A nanobody against lanosterol 14-alpha demethylase, one substitution at a time

An aspartate on a surface helix is the center of attention here: one loop of the nanobody meets it with three different residues. The helix belongs to lanosterol 14-alpha demethylase, an enzyme of sterol synthesis. All structures and outcomes below are computed, not measured: a structure prediction model judged each interface, and those judgments were compared. Whether any of these designs binds is unknown.

Target sequence: MLFGLLLAGQHTSSTTSAWMGFFLARDKTLQEKCYLEQKTVCGEHLPPLTYDQLKDLNLLDRCIKETLRLRPPIMTMMRMAKTPQTVAGYTIPPGHQVCVSPTVNQRLKDSWVERLDFNPDRYLQDNPASGEKFAYVPFGAGRHRCIGENFAYVQIKTIWSTMLRLYEFDLIDGYFPTVNYTTMIHTPENPVIRYKRRSK
Starting nanobody: EVQLVESGGGLVQAGGSLGLSCSASGLTFSNYVMGWYRQAPGKQREFVARITPDGDESYADTVKGRFTISRDNAKNTVYLQMNSLKPEDTAVYYCSSYRVNEPDYWGQGTLVTVSS

A model of the two together, with the target as the first chain:
């Protein structure tokens, strides 16, 4: 069980970190805001972040949330019905598998304004998905939601706070990867990116 | 430890005004979205107003034009100025600071009673 949790969390963190890198490289203004957020939280000279200060990186948190909306790492969530379930007038017998796709829910036209845009500021509003409870489910919902969710956020924040302090990122000639659909994990195909060390 | 402490609640006549404040400690206040929520007896907690780090304000439809949210980052304080109060505004008012992947921080609340 412990190794399974560590492996699942590491896959999510790695995939989401890769996608977030491409989203930030594509939006250089947002990338710079994420860098400057650290100075606001821990000081102009960028001393090491404490755990309490890592929690205060709210723009970076919103970027992670938006990355997970547009590129959830898992395409399909499967559960087995243990009792008869009625959905939209249809009865699902016990023993049948039910599948949900987070990519669909997280892009519904009726729930999301500018649904294909990467916009972390949408989460500054009261109801970013028109109040729909299940519009945002990158890790599942209810009693059986993924227990690795908080671990993934901490890992991704640690990675990207460090990377943004050290480097600037750019797309190579505007290249933004397509999604690799050959597995259950939404990974970027041919993930190449330009980076350079930040001066000073 | 994060603490949000509301003050300014009390009894006021309908049509009157009341100012609430919320003092924050234990967080980088200037980097948080701050908000006000309220809960009337027997009802669910509802959104009242929100202000972003950049100063952008949002209001529930029921309070637009009557309530004004503001912040003072130097004092780590968020304010709610309530004008043209109605008996329907009677509630416990809570200060909040928004978090993305964890429960929001909440104050203890301050009671506002609007008499007819």
């Amino acid at each position: 069980m412990l190794f399974g949790l560590l492996l699942a969390g590491q896959h999510t963190s790695s995939t989401t970190s890769a996608w977030m890198g491409f989203f930030l490289a594509r939006d250089k203004t947002l990338q710079e805001k994420c860098y400057l957020e650290q100075k606001t939280v821990c000081g102009e000279h960028l001393p090491p972040l404490t755990y309490d200060q890592l929690k205060d990186l709210n723009l970076l948190d919103r970027c992670i949330k938006e990355t997970l909306r547009l590129r959830p790492p898992i395409m399909t969530m499967m559960r087995m019905a243990k009792t008869p379930q009625t959905v939209a007038g249809y009865t699902i017998p016990p023993g049948h598998q039910v599948c949900v796709s987070p990519t669909v829910n997280q892009r519904l036209k009726d729930s999301w304004v500018e649904r294909l845009d990467f916009n972390p500021d949408r989460y500054l509003q009261d109801n970013p998905a028109s109040g729909e409870k299940f519009a945002y489910v990158p890790f599942g919902a209810g009693r059986h939601r993924c227990i690795g969710e908080n671990f993934a956020y901490v890992q991704i924040k640690t990675i990207w706070s460090t990377m943004l302090r050290l480097y600037e990122f750019d797309l190579i000639d505007g290249y933004f990867p397509t999604v690799n659909y050959t597995t259950m994990i939404h990974t970027p195909e041919n993930p190449v990116i330009r980076y350079k060390r930040r001066s000073k | 430890e994060v603490q949000l402490v509301e003050s300014g609640g009390g009894l006021v006549q309908a049509g009157g005004s009341l100012g609430l404040s919320c003092s924050a400690s234990g967080l980088t206040f200037s980097n948080y979205v701050m908000g006000w929520y309220r809960q009337a007896p027997g009802k669910q907690r509802e959104f009242v107003a929100r202000i972003t780090p950049d100063g952008d304000e949002s209001y529930a439809d029921t309070v637009k034009g009557r309530f004004t949210i503001s912040r003072d980052n130097a004092k780590n304080t968020v304010y709610l100025q309530m004008n043209s109060l109605k008996p329907e505004d009677t509630a416990v008012y809570y200060c909040s600071s928004y978090r993305v992947n964890e429960p929001d921080y909440w104050g203890q609340g301050t009671l506002v009673t609007v008499s007819s």

Numbering runs sequentially along each chain. The aspartate is the target's D56. In the starting model, the nanobody's first binding loop (CDR1) brings T28, N31 and Y32 to it. The second loop (CDR2) places R50 and T52 by the target's L124, with R50 also reaching D126. The third (CDR3) lays V100 along D61, R62 and K65. Each round changes two or three residues of the reference, the best design so far.

Problem: What happens with N31Y + Y32F in CDR1? N31 hydrogen-bonds to the target's E37 and D56 backbone, and its own backbone bonds to N58. Y32 hydrogen-bonds to D56 and lies against N58.

Solution: The pair is predicted to be strongly damaging, and the reference stays. The model finds no reliable placement for the complex, so there are no new contacts to read. One possible factor is that phenylalanine lacks the hydroxyl tyrosine offers D56, but the two changes can't be separated.

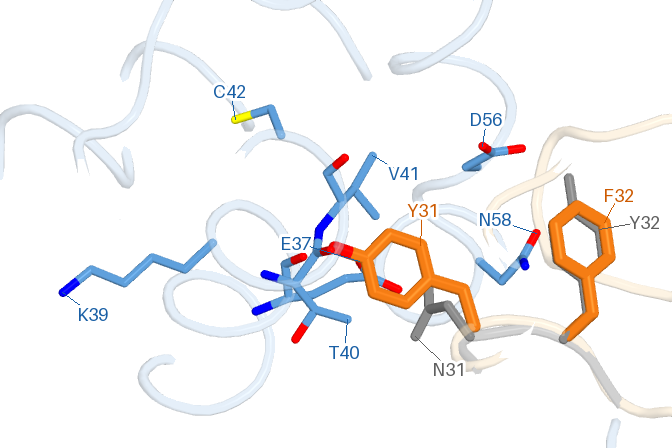
N31Y + Y32F, laid onto the earlier pose, with the old side chains in gray, the new ones in orange and target residues including E37, D56 and N58 in blue. Only one of the repeated predictions is pictured each time, with dashes for its possible hydrogen bonds; the text follows the consensus of the predictions, so the two can differ.

Problem: Can both loops take smaller changes, N31T + R50K? N31 has the contacts just described. R50, in CDR2, hydrogen-bonds to the backbone of the target's L124 and Q125 and forms a salt bridge with D126.

Solution: The pair is predicted to be tolerated, level with the reference, which stays. T31 gives up E37 but keeps D56 and gains a side-chain bond to N58. K50 keeps the D126 salt bridge, plausibly because lysine carries the same positive charge as arginine.

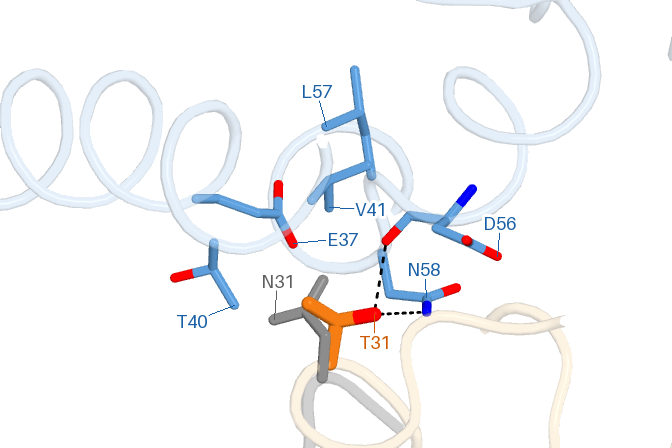
N31T, with the target's E37, T40, V41, D56, L57 and N58 drawn.

Problem: Does the starting design accept S58H + R99K? S58, in CDR2, has no steady contact with the target, and R99, in CDR3, only grazes its K55.

Solution: This combination comes out far behind in the prediction, and the reference is unchanged. No trustworthy pose emerges. Since the old residues did so little at the interface, their contacts don't explain the size of the drop.

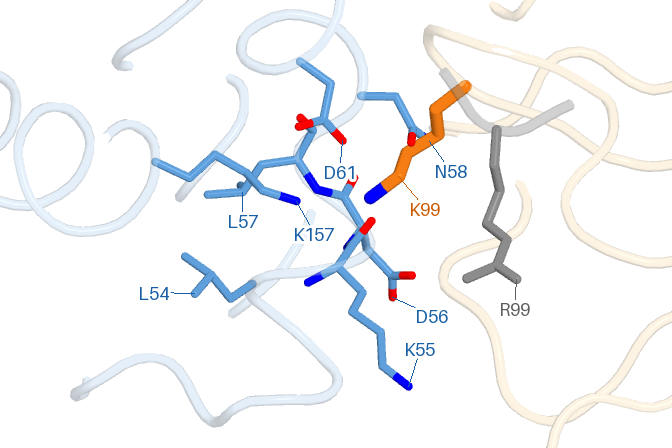
R99K, laid onto the earlier pose, with target residues including K55, N58, D61 and K157 drawn.

Problem: What if N31T + R50K is joined by a third substitution, V100L? V100, in CDR3, rests against the target's D61, R62 and K65, while N31 and R50 hold the contacts already described.

Solution: The trio comes out ahead in the prediction and becomes the new reference. Because N31T + R50K alone was level, the gain points to V100L in that company. L100 meets D61, K65 and Y153, probably helped by leucine's longer greasy side chain. The pose also shifts, giving R99 a salt bridge with D61.

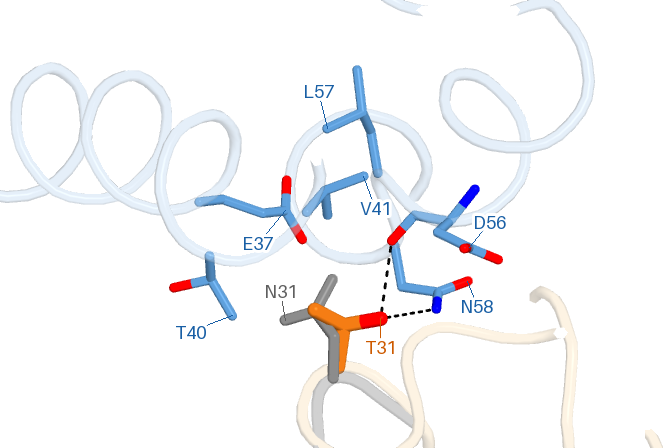
N31T, with the target's E37, T40, V41, D56, L57 and N58 drawn.

Problem: Starting from this reference, what does T31N + L100I do? T31 bonds to the target's D56 and N58, and L100 sits against D61, K65 and Y153.

Solution: The model expects heavy damage, so the reference holds. It no longer commits to a binding pose. Asparagine was at position 31 in the starting design, so it isn't unsuitable in every setting. The contacts don't show which change matters.

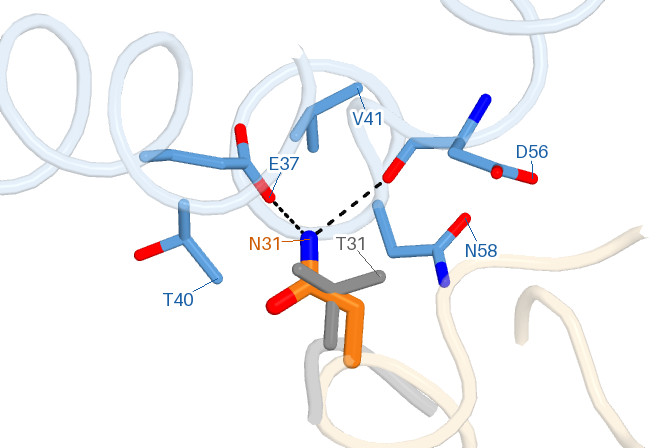
T31N, with the target's E37, T40, V41, D56 and N58 drawn.

Problem: How small can these two side chains be? T31S + L100G trims the CDR1 residue that bonds to the target's D56 and N58, and removes the CDR3 side chain resting on D61, K65 and Y153.

Solution: The trimmed version falls far behind in the prediction and isn't carried forward. No confident arrangement survives. Glycine has no side chain to cover the target, a likely contributor, though serine's share is unknown.

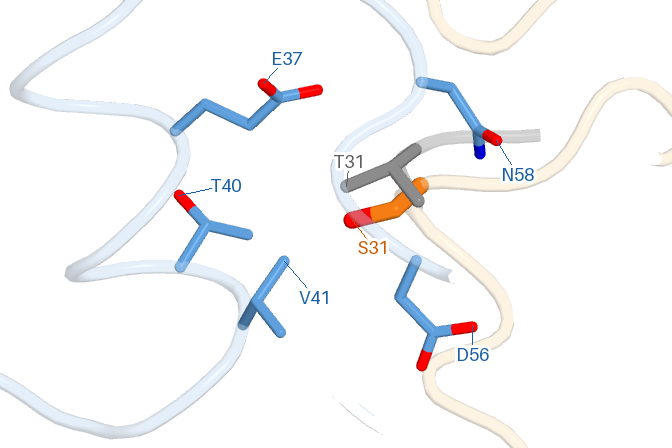
T31S, with the target's E37, T40, V41, D56 and N58 drawn.

Problem: Can the positive charge be rearranged with T31K + K50R? T31 bonds to the target's D56 and N58. K50 hydrogen-bonds to the backbone of L124 and Q125 and pairs with D126.

Solution: This is predicted to be severely damaging, and the reference remains. The complex loses its confident pose. Arginine served at position 50 in the starting design, so suspicion leans toward the longer, charged lysine at 31, without proof.

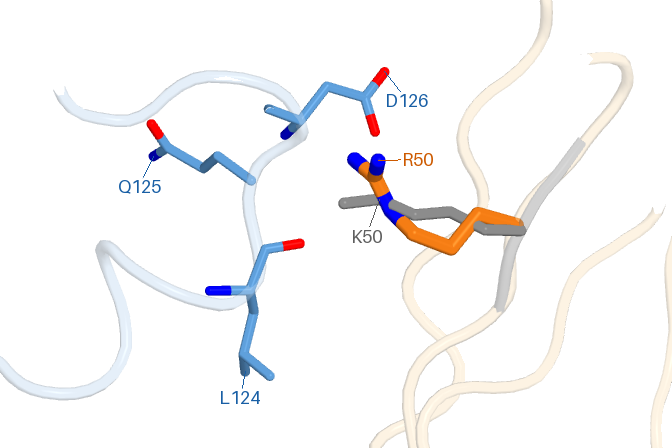
K50R, laid onto the earlier pose, with the target's L124, Q125 and D126 drawn.

Problem: What follows from reversing a charge and adding a polar ring, with K50E + L100H? K50 forms a salt bridge with the target's D126, and L100 packs near D61, K65 and Y153.

Solution: The prediction puts this pair far behind, leaving the reference in place. The model offers no dependable pose. Glutamate would set a negative charge near the negative D126, a plausible source of repulsion, but histidine arrived at the same time.

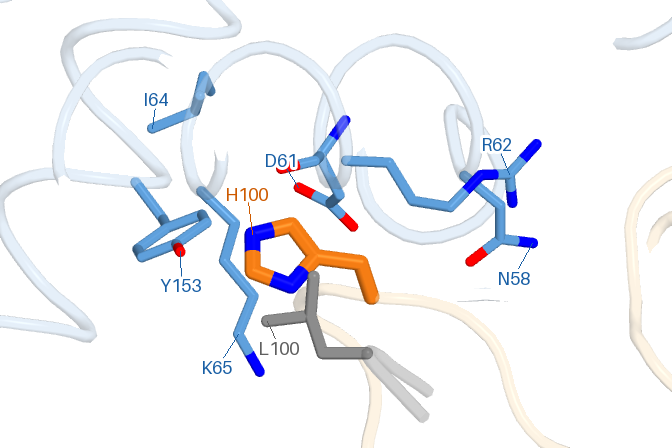
L100H, laid onto the earlier pose, with the target's N58, D61, R62, I64, K65 and Y153 drawn.

Problem: Would bulkier or greasier residues suit the helix, as in T28Y + Y32L? T28 sits on the target's T40, V41 and D56, with hydrogen bonds to D56 from both its side chain and its backbone. Y32 also bonds to D56.

Solution: It appears not: the pair is predicted to be very damaging and is set aside. The interface isn't modelled with confidence. Leucine can't supply a side-chain hydrogen bond to D56, which may contribute alongside the larger residue at 28.

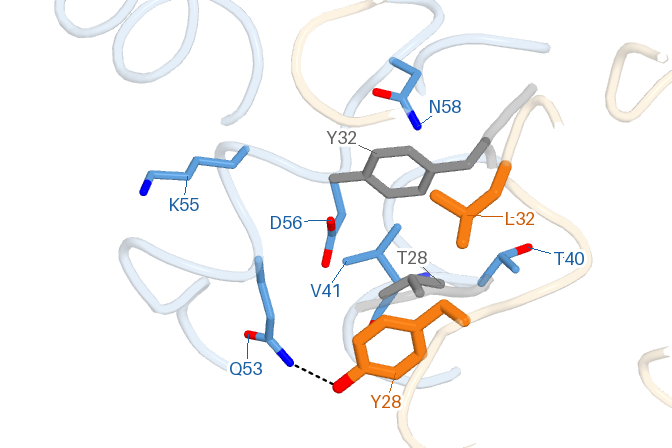
T28Y + Y32L, with the target's T40, V41, Q53, K55, D56 and N58 drawn.

Problem: What does T31W + L100M do? The first puts a large aromatic where T31 bonds to the target's D56 and N58. The second swaps L100, beside D61, K65 and Y153, for another greasy residue.

Solution: The result is far behind the reference in the prediction, and the reference stands. Again no settled pose appears. Tryptophan is much larger than threonine and may crowd the site, though methionine's effect can't be ruled out.

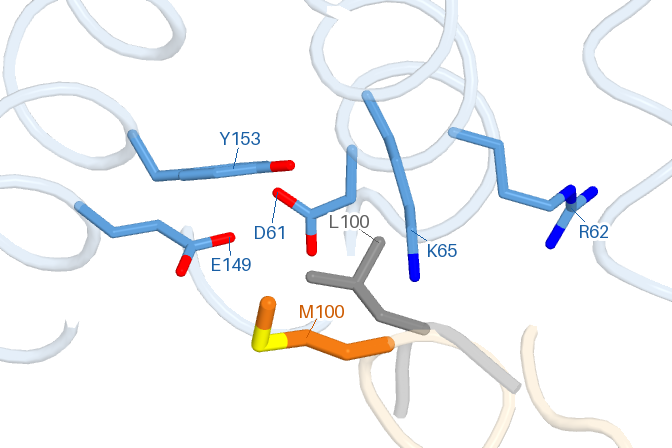
L100M, laid onto the earlier pose, with the target's D61, R62, K65, E149 and Y153 drawn.

Problem: Can charge move from CDR3 to CDR1, through T31K + R99S? T31 bonds to the target's D56 and N58. R99 forms a salt bridge with D61 and hydrogen-bonds to the backbone of K55, though it lies near the like-charged K157.

Solution: The move is predicted to be highly damaging, so nothing changes in the reference. The model can't place the partners confidently. Serine has no charge to pair with D61, a likely cost, but K31 is present too.

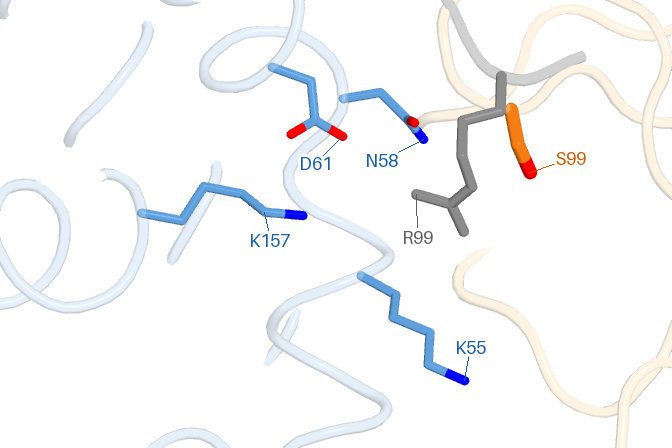
R99S, laid onto the earlier pose, with the target's K55, N58, D61 and K157 drawn.

Problem: Is a greasier edge acceptable, with T28L + Y98I? T28 bonds to the target's D56 and rests on T40 and V41. Y98, in CDR3, makes only slight contact with N58.

Solution: The pair lands far behind in the prediction and is dropped. No confident pose remains. Leucine can't replace threonine's side-chain hydrogen bond to D56, a reasonable suspect, while Y98I is untested alone.

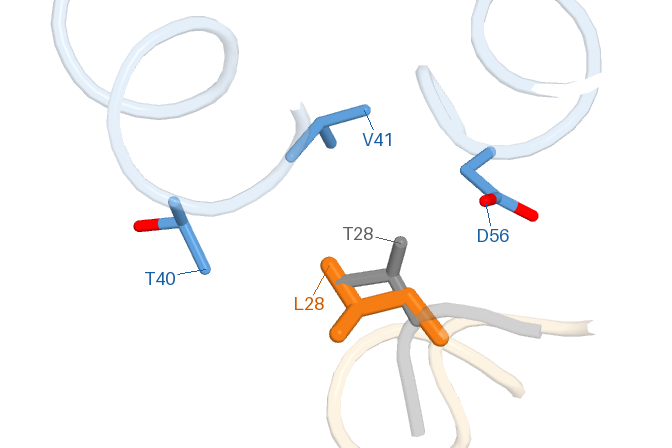
T28L, with the target's T40, V41 and D56 drawn.

Problem: What does V33E + T52S do near the target's L124? V33, in CDR1, just brushes that leucine, while T52, in CDR2, packs against it.

Solution: The pair comes out ahead in the prediction and joins the reference. E33 now rests on L124, and S52 stays there. P53 reaches L124 too, S58 hydrogen-bonds to D126, and L100 adds R62, while K50 loses its bond to the L124 backbone. Glutamate's longer chain may help it reach L124, but the two substitutions share the credit.

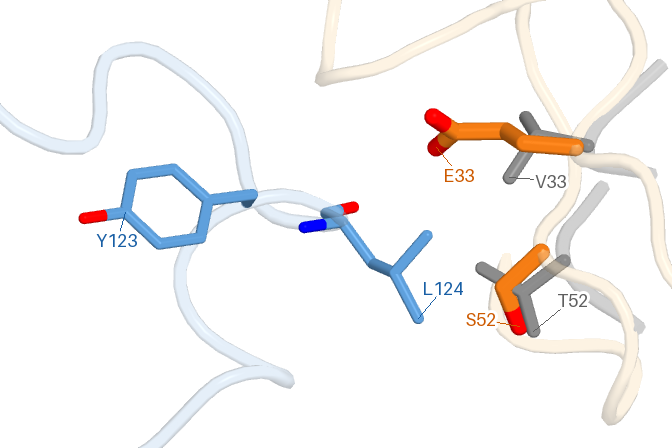
V33E + T52S, with the target's Y123 and L124 drawn.

Problem: Are near-identical swaps in CDR1 harmless, as in L27I + T31S? L27 barely meets the target's D56, whereas T31 bonds to D56 and N58.

Solution: Even these are predicted to be seriously damaging, and the reference is kept. The pose is no longer confident. Serine retains a hydroxyl, so lost hydrogen-bonding ability isn't an obvious answer, and the contacts leave the result unexplained.

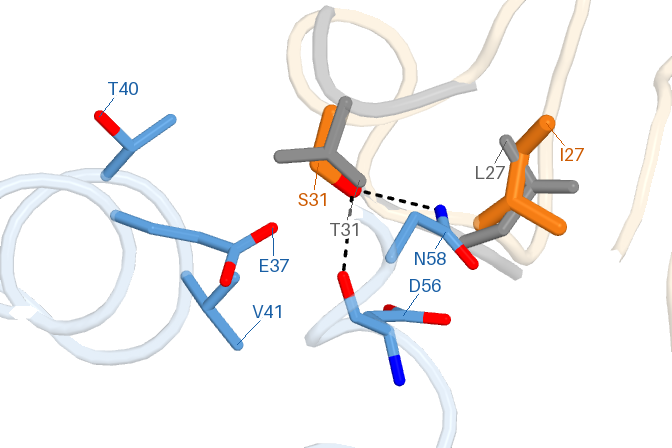
L27I + T31S, with the target's E37, T40, V41, D56 and N58 drawn.

Problem: Can two side chains be shortened while keeping their chemistry, with T28S + E33D? T28 bonds to the target's D56 and packs on T40 and V41, and E33 lies on L124.

Solution: The shortened pair comes out far behind in the prediction, so the reference persists. The model gives no firm pose. Each new residue keeps its hydroxyl or charge but is smaller, so lost reach or packing is a possible reason.

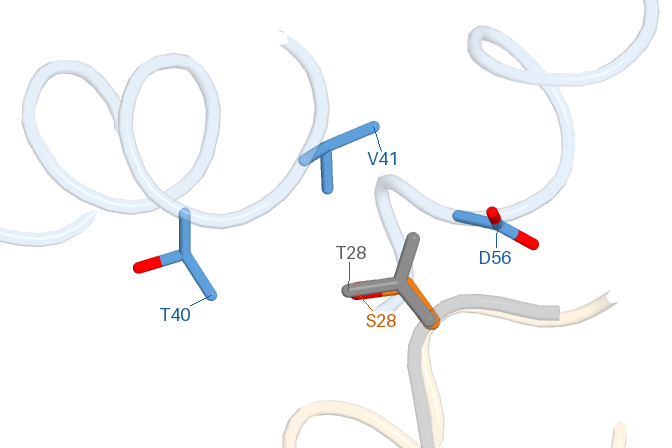
T28S, laid onto the earlier pose, with the target's T40, V41 and D56 drawn.

Problem: Does an aromatic ring work at position 100, in L100F + Y105S? L100 packs on the target's D61, R62, K65 and Y153, and its backbone bonds to K65. Y105, also in CDR3, only skims K55.

Solution: The pair comes out behind in the prediction, though less drastically than many others, and isn't adopted. F100 keeps D61 and Y153 but loses R62 and K65. S105 has no steady contact, and Y32 drops a bond to the K55 backbone. The bulkier ring seems to fit less fully.

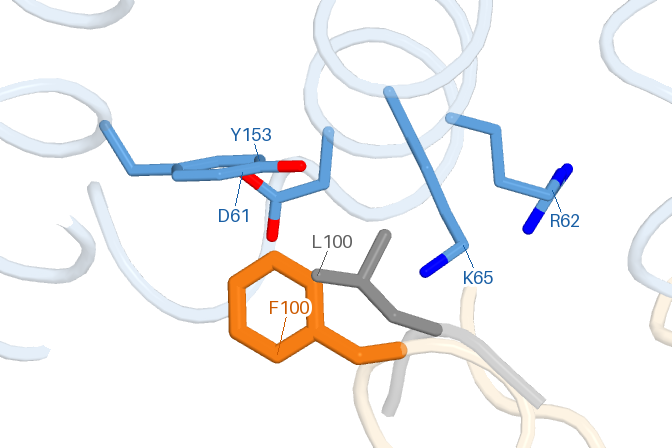
L100F, with the target's D61, R62, K65 and Y153 drawn.

Problem: How does S58H + R99K, tried earlier on the starting design, fare in the present reference? S58 now hydrogen-bonds to the target's D126, and R99 forms a salt bridge with D61 near K157.

Solution: Here the pair is predicted to be advantageous and becomes the reference. H58 packs on D126. K99 keeps the D61 salt bridge and hydrogen-bonds to N58 and the K55 backbone, though K157 remains close. Lysine preserves the positive charge D61 favors, and the altered surroundings may explain the different outcome.

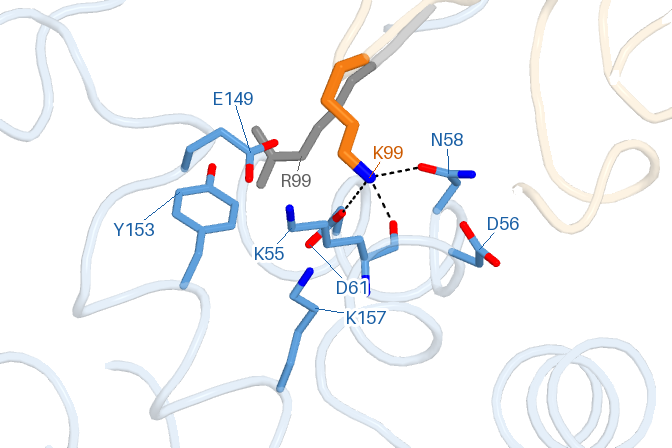
R99K, with the target's K55, D56, N58, D61, E149, Y153 and K157 drawn.

This last reference is the best design overall, predicted to be far ahead of the start, with a confident interface. It carries N31T + V33E + R50K + T52S + S58H + R99K + V100L.

Best design: EVQLVESGGGLVQAGGSLGLSCSASGLTFSTYEMGWYRQAPGKQREFVAKISPDGDEHYADTVKGRFTISRDNAKNTVYLQMNSLKPEDTAVYYCSSYKLNEPDYWGQGTLVTVSS

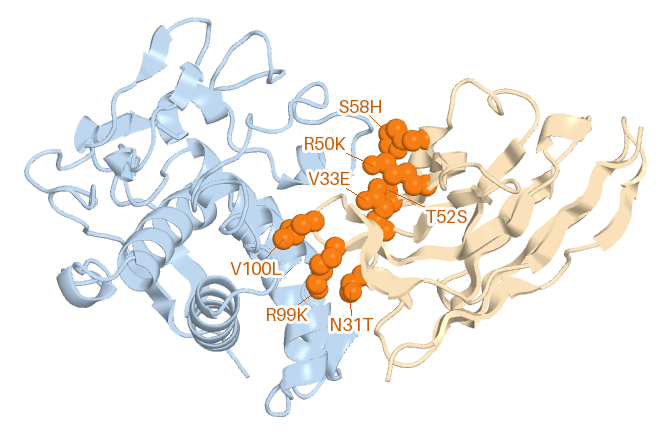
The whole complex, target in pale blue and nanobody in pale orange, with the side chains that differ from the start as orange spheres.

What does this target want from a binder? Around D56 and N58, the predictions favor small, polar T28 and T31, with Y32 supplying a hydroxyl. Every other residue tried at 28 or 32 fell far behind, always alongside another change. Position 31 also accepted asparagine in the starting design, though not later beside L100I, while serine, lysine, tyrosine and tryptophan appeared only in damaging pairs.

Near D61, they favor a positive residue at 99 and leucine at 100, where it can also cover R62, K65 and Y153. Around L124 to D126, they favor a positive residue at 50, with E33, S52 and H58 supported only as parts of pairs. The predictions advise against a negative charge at 50, an uncharged residue at 99, and glycine or histidine at 100, though none was tested alone. They also favor retesting a substitution once its surroundings change, as S58H + R99K shows.